Substitutions in a minibinder against a phage terminase small subunit

The target is a P27 family phage terminase small subunit from Eubacteriales.

Target sequence: MAGQRGRPPKQKVKIKEILSYIEQLPDDNDIKLRLTPDKMIRFRRYIEELQYLEYTIVNLKADIEKNGQIEIYKNGSQETRRANPALTTYVDVVKTYNQLFRQASEILRGTEIDIEKNWM

Starting binder sequence: GSKIDKLFELFAVLFGKILKIFKIFEEIFSIYEKLEELEEKEELSEEEEERREELKREYRRLQRIALVIKAVISALQDEIEEIVEEIEEEIEEQ

Predicted starting complex, target first:
Amino acid sequence: MAGQRGRPPKQKVKIKEILSYIEQLPDDNDIKLRLTPDKMIRFRRYIEELQYLEYTIVNLKADIEKNGQIEIYKNGSQETRRANPALTTYVDVVKTYNQLFRQASEILRGTEIDIEKNWM
Amino acid sequence: GSKIDKLFELFAVLFGKILKIFKIFEEIFSIYEKLEELEEKEELSEEEEERREELKREYRRLQRIALVIKAVISALQDEIEEIVEEIEEEIEEQ
């Protein structure tokens, strides 16, 4: 995959396995969605928060690219090396982003099962 | 370092996939509402029956795409979490 830098080989193998599984799924003529308006409202709110965090992540990335990962910290007459605060914050925001998306995905988990098994 | 660069690359892909799956689920919900409207009718015209079958086919197409994207997102999140743990260890060593 010459055009995709940094993507590990496991992702290629995993994607192929997923596509094979999808191709084996039977056509389902009884499609009923158990997604309620309340669940969609909650899901949209999670997506709005995730979009805000995406903006924040981009800004933190720009700070790290401009200022580097290490900065000189001054405490009185002493100077020490430490991680750029933007790097530390970036890590925290990325963790929050992944957690929020996993929570949003839980809203939809039952929907996928209902679609495949229990259209009503 | 290279871990930060790799993390940014993975996150750029993840941003795109999350926006895409959100749009797909919005479209799936719209199709569901249209199907519910047709199912409430006592009788469907031939045009309405054809429309119902078109909606079901589109729904199944979107469902299959969403399953693929969800799996890719899950794999990306797992890899991102591994890289984050490595970066946190490096920060603690400073």

Every structure and binding effect described here, however plausible, is computed rather than measured.

1. We begin with arginine in place of the binder's Glu81, which forms a salt bridge with target Arg102. This is predicted to destabilize the complex. No reliable binding arrangement emerges, probably because an attractive pair has become two neighbouring positive charges.

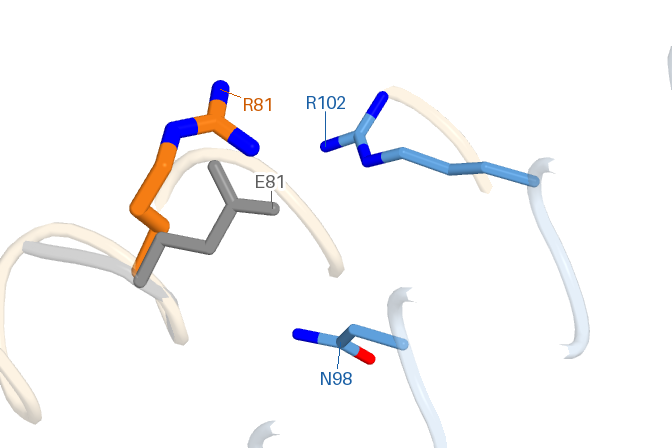
Arginine in place of Glu81 near target Asn98 and Arg102, laid onto the earlier pose, with the old side chain gray, the new one orange and target residues blue. Here and below, any dashes link polar atoms that lie close in one sampled model; some don't hold up in repeat predictions, and the text doesn't count them.

2. Next come phenylalanine in place of Tyr59 and tyrosine in place of Gln63. The old residues only graze target Leu33 and Glu112, respectively. The result is a predicted gain, and the pair enters the baseline, our best design so far. The binder repositions, with Phe59 against target Leu33 and Tyr63 against target Ile31. Covering this hydrophobic loop may help, though neither substitution can be credited alone.

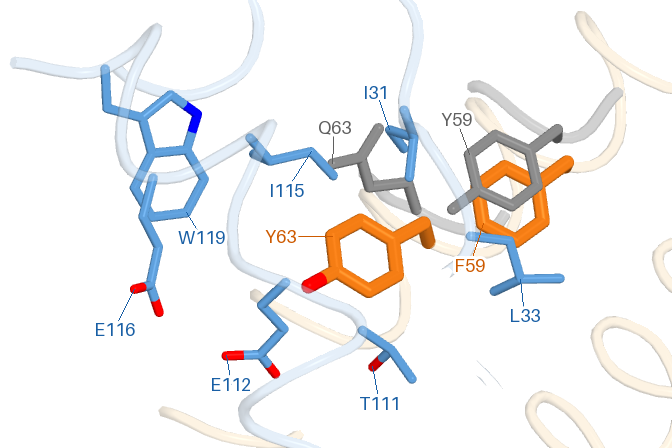
Phenylalanine in place of Tyr59 and tyrosine in place of Gln63, with target residues including Ile31, Leu33 and Glu112.

3. This trial puts glutamine in place of Leu14, which rests against target Tyr97, and tryptophan in place of Val84, which meets target Lys95. The predicted loss is large, and the model cannot place the binder with confidence. Lost hydrophobic contact, crowding by tryptophan, or both could be responsible.

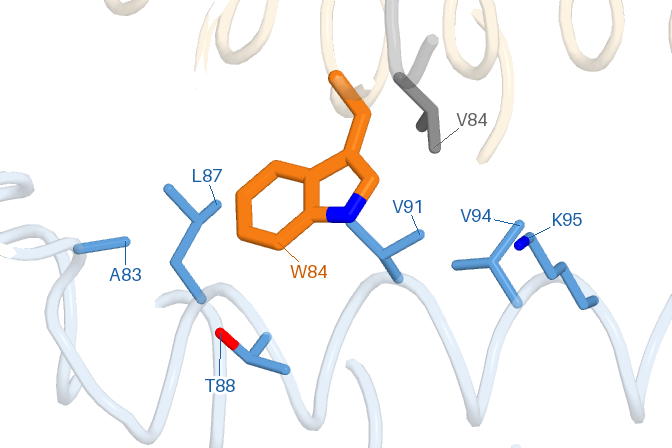
Tryptophan in place of Val84, with target residues including Val91, Val94 and Lys95.

4. Now consider arginine in place of Gln77, which lies against target Asn98 and makes hydrogen bonds with it, including to its backbone. The substitution is predicted to destabilize the complex severely. No dependable pose remains; arginine may be too long here, and it brings positive charge near target Arg102.

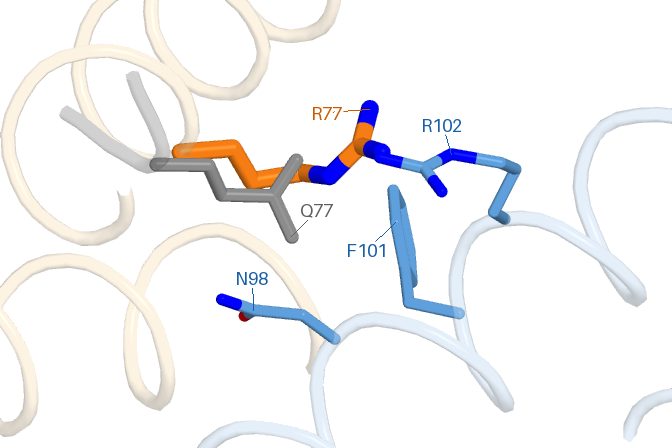
Arginine in place of Gln77, with target Asn98, Phe101 and Arg102.

5. On the binder's first helix, we try aspartate in place of Phe22, whose ring contacts target Ile47. We get a predicted loss, with the binding arrangement left uncertain. Perhaps this baseline relies on the ring's hydrophobic contact.

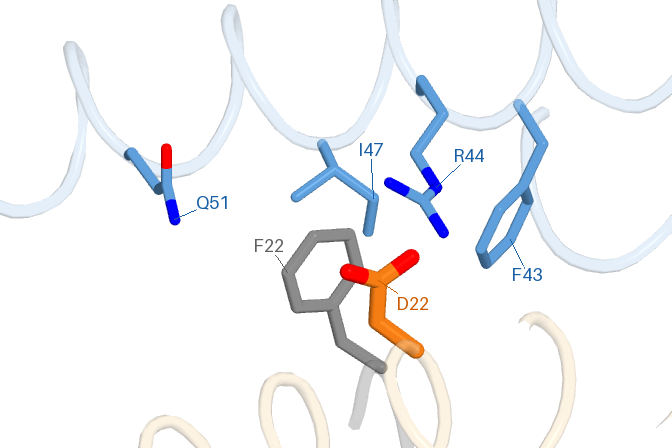
Aspartate in place of Phe22, with target Phe43, Arg44, Ile47 and Gln51.

6. What about leucine in place of Phe15, which touches target Glu54, Ile57 and Tyr97? This is predicted to destabilize the complex, and no trustworthy pose is found. Leucine is still hydrophobic, so its branched shape may be the difficulty.

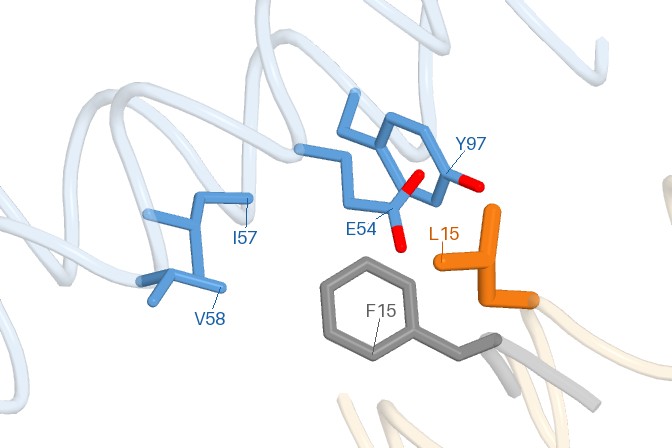
Leucine in place of Phe15, with target Glu54, Ile57, Val58 and Tyr97.

7. On the second helix, we put glutamate in place of Lys70, which forms a salt bridge with target Glu112. The predicted gain is large, and Glu70 joins the baseline. The binder settles differently: Glu70 pairs with target Arg109, hydrogen-bonds to Ser105 and lies along Phe101 and Leu108. Binder Tyr32 also picks up target Pro37 and Met40, while some other contacts lapse. Trading one salt bridge for another apparently allows a better overall fit.

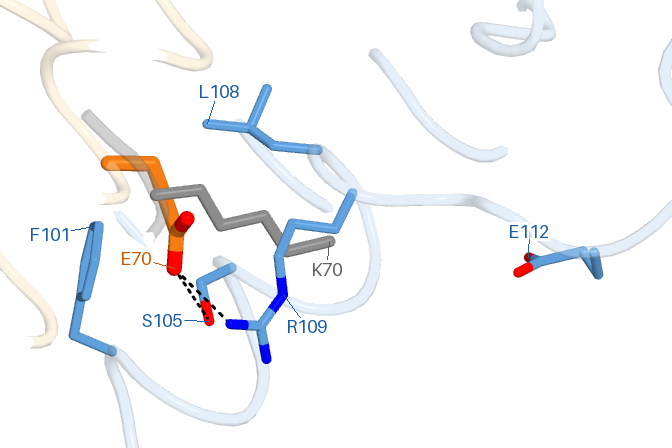
Glutamate in place of Lys70, with target Phe101, Ser105, Leu108, Arg109 and Glu112.

8. We turn to tyrosine in place of Leu7, which leans on target Tyr90. A large predicted loss follows. The new ring still reaches that tyrosine, but the binder moves and its Ile4 loses contact with the same residue. The extra bulk probably disturbs the fit.

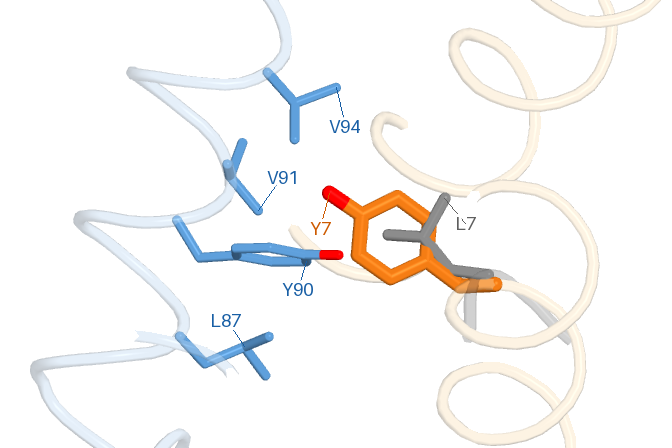
Tyrosine in place of Leu7 near target Tyr90 and Val94, with the old binder laid onto the new pose.

9. Here we have methionine in place of Ala71, which brushes target Ile15 and Ile18. Predicted stability is essentially unchanged, so the baseline stays. Methionine reaches target Ile18 and Tyr21, but binder Phe59 loses target Leu35, and the changes may cancel.

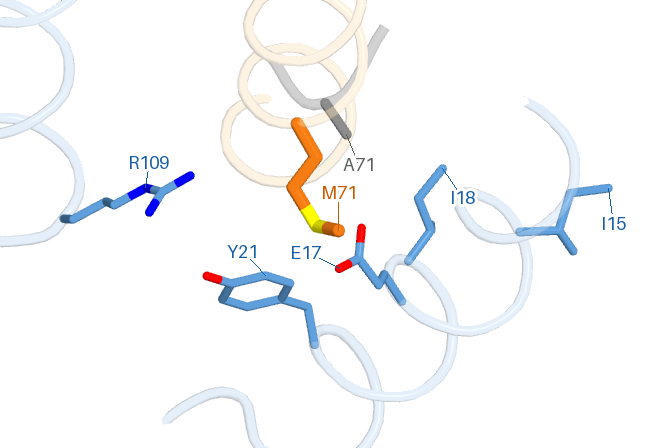
Methionine in place of Ala71, with target residues including Ile15, Ile18 and Tyr21.

10. This trial combines aspartate in place of Glu39, which touches target Trp119, with asparagine in place of Gln77, which contacts target Asn98, Phe101 and Arg102 and hydrogen-bonds to the Asn98 backbone. The prediction hardly moves, and neither is kept. Asn77 still meets target Asn98 but without the hydrogen bond, while Asp39 forms a salt bridge with target Lys32. A smaller amide seems tolerable at 77, unless the new bridge masks a cost.

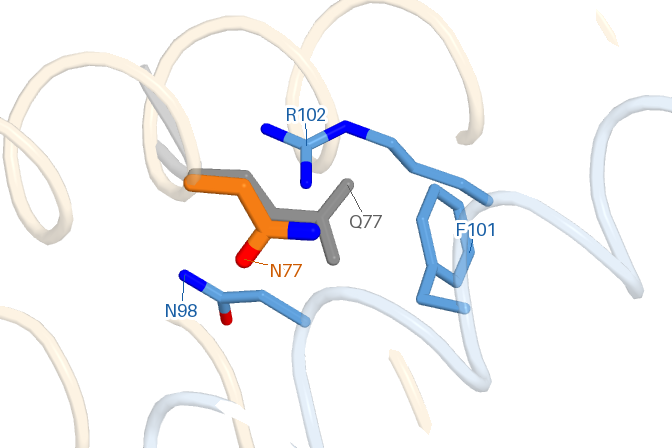
Asparagine in place of Gln77, with target Asn98, Phe101 and Arg102.

11. Now we take tyrosine in place of Ser74, which skims target Arg102 and Arg109, and tyrosine in place of Gln77, with its hydrogen bond to target Asn98. Together they are predicted to destabilize the complex greatly, leaving no credible pose. Two large rings may overcrowd this surface, though we cannot separate their effects.

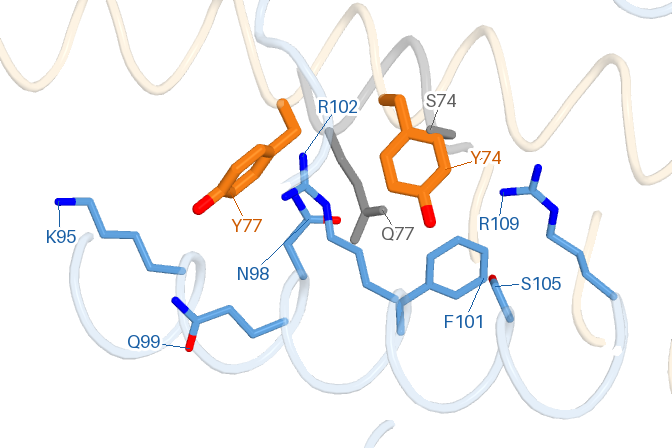
Tyrosine in place of both Ser74 and Gln77, with target residues including Asn98, Arg102 and Arg109.

12. We return to aspartate in place of Phe22, now in the baseline containing Glu70, where the ring still contacts target Ile47. This time there is no clear predicted change, and Phe22 stays. Asp22 keeps that contact and forms a salt bridge with target Arg44, while binder Asp78 loses its bridge to target Arg102. The improved baseline may be better able to absorb the loss of the ring.

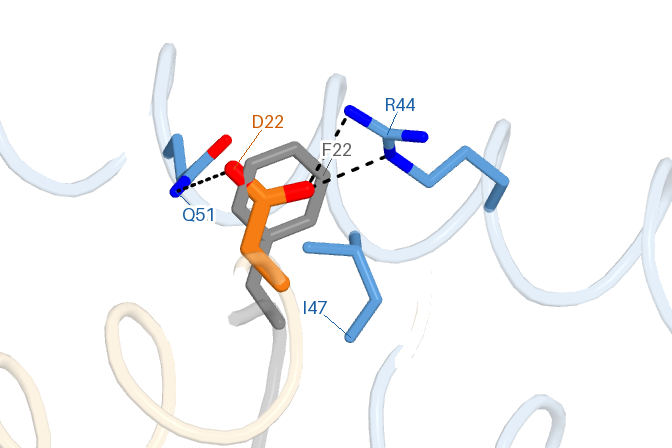
Aspartate in place of Phe22, with target Arg44, Ile47 and Gln51.

13. Next is glutamine in place of Leu7, the neighbour of target Tyr90. It is predicted to destabilize the complex. Glutamine keeps the contact and even adds a hydrogen bond to that tyrosine, but binder Phe8 loses target Ile64 and binder Glu70 loses its bond to target Ser105. Taken with trial 8, this suggests the site prefers a moderately sized hydrophobic side chain.

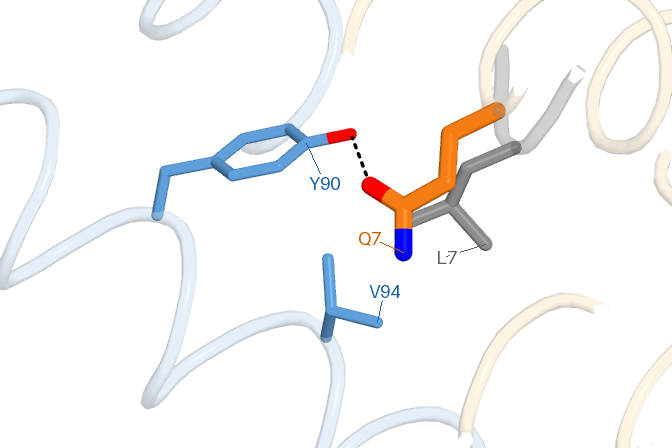
Glutamine in place of Leu7, with target Tyr90 and Val94.

14. One position along, we try valine in place of Phe8, which spans target Lys61, Ile64, Glu65 and Tyr90. The outcome is a large predicted loss, with no convincing placement of the binder. Valine is probably too short to bridge these residues.

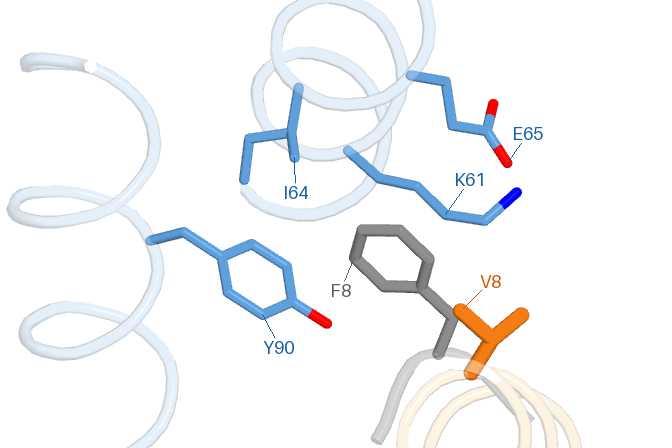
Valine in place of Phe8, laid onto the earlier pose, with target Lys61, Ile64, Glu65 and Tyr90.

15. We now pair isoleucine in place of Phe25 with methionine in place of Phe29. The first ring contacts target Met40, Phe43 and Leu108; the second, target Met40, Ile41 and Arg44. Predicted stability is about level, and the baseline stands. Ile25 retains only target Phe43, and Met29 keeps target Met40 and Arg44. Neighbours may compensate, as binder Ile28 now reaches target Met40.

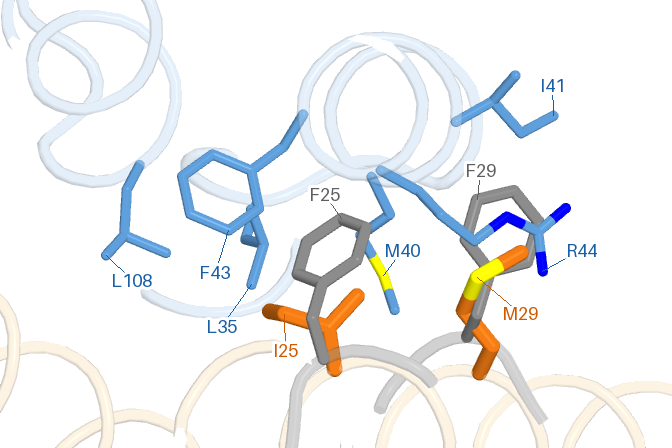
Isoleucine in place of Phe25 and methionine in place of Phe29, with target residues including Met40, Phe43 and Arg44.

16. Here we put phenylalanine in place of Tyr32, which touches target Pro37, Met40 and Trp119, and aspartate in place of Glu88, which meets target Val91, forms a salt bridge with Lys95 and sits near the like-charged Asp92. The pair is predicted to be neutral and is not adopted. Phe32 retains target Met40, and Asp88 keeps the bridge. Relief of repulsion may offset the lost contacts.

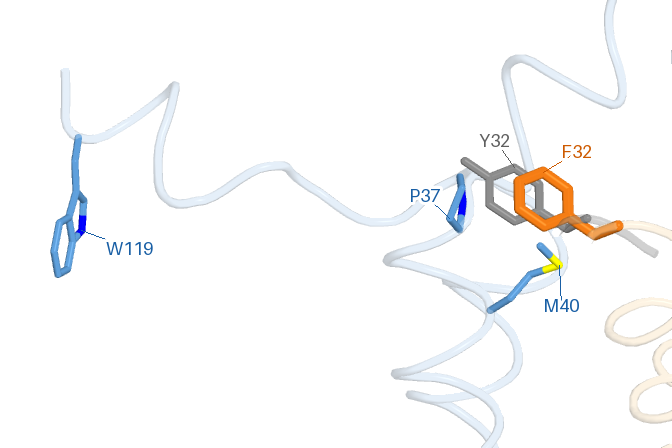
Phenylalanine in place of Tyr32, with target Pro37, Met40 and Trp119.

17. We revisit the ring lying against target Glu54, Ile57 and Tyr97, with methionine in place of Phe15. This is predicted to stabilize the complex, and Met15 enters the baseline. It touches only target Glu54, while binder Ile4 regains target Leu87, so local contacts do not readily explain the gain. A flexible, unbranched chain may fit where leucine did not, although leucine was tried on an earlier baseline.

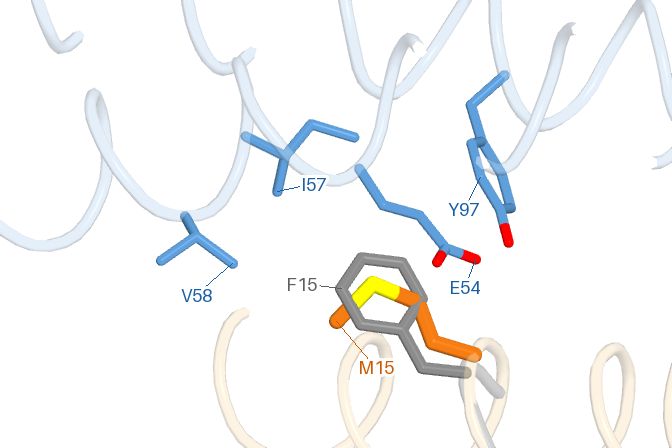
Methionine in place of Phe15, with target Glu54, Ile57, Val58 and Tyr97.

18. Near the binder's amino terminus, we try valine in place of Ile4, which contacts target Gln69, Leu87 and Tyr90. The predicted effect is negligible, and Ile4 stays. Valine keeps the first two contacts, which seem to suffice.

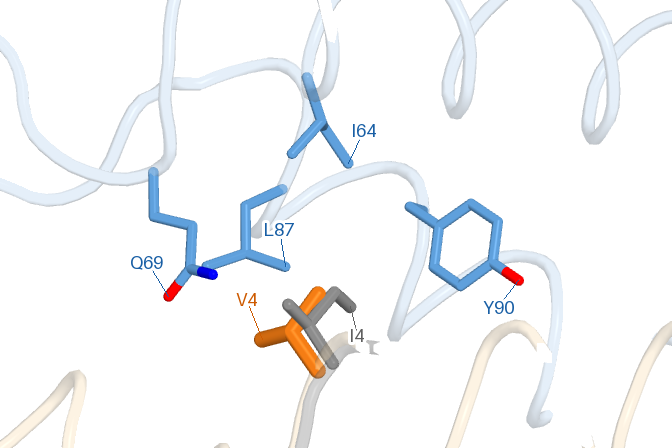
Valine in place of Ile4, with target Ile64, Gln69, Leu87 and Tyr90.

The best design overall is the one from trial 17, carrying Phe59, Tyr63, Glu70 and Met15. It shows a large predicted gain over the start, and its interface is modelled with confidence.

Final binder sequence: GSKIDKLFELFAVLMGKILKIFKIFEEIFSIYEKLEELEEKEELSEEEEERREELKREFRRLYRIALVIEAVISALQDEIEEIVEEIEEEIEEQ

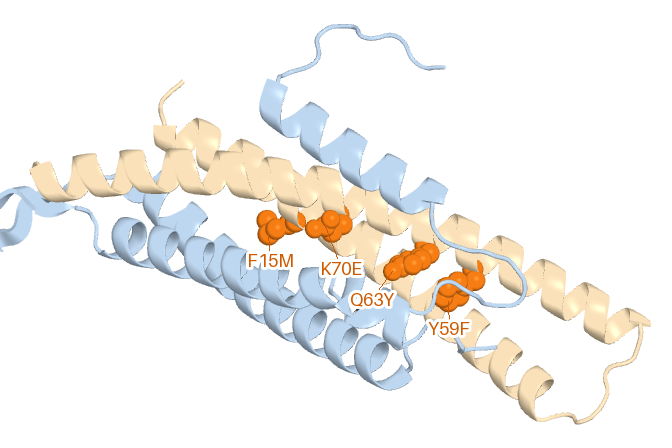
The whole final complex, with the target pale blue, the binder pale orange and side chains that differ from the start as orange spheres.

So what does this target want? Along the binder's first helix, the predictions favor a hydrophobic face: leucine at 7 against target Tyr90, a large ring at 8 reaching target Lys61 and Ile64, and methionine at 15 beside target Glu54. Binder Phe11, Leu14 and Ile18 line target Tyr97, though none is varied alone. Positions 4, 25, 29 and 32 appear to accept other hydrophobic residues, and tolerance at 22 depends on the baseline.

On the second helix, the predictions favor acidic residues facing the target's arginines, with Glu70 at Arg109 and Glu81 at Arg102. They also favor a modest amide at 77 beside target Asn98, and the aromatic pair at 59 and 63 over the target loop from Ile31 to Leu35.

They argue against positive charge at binder positions 70, 77 and 81, against paired bulky rings at 74 and 77, against a bulkier or polar residue at 7, and against a small one at 8. An added contact or hydrogen bond is not enough by itself for a predicted gain, since the rest of the interface has to keep its fit.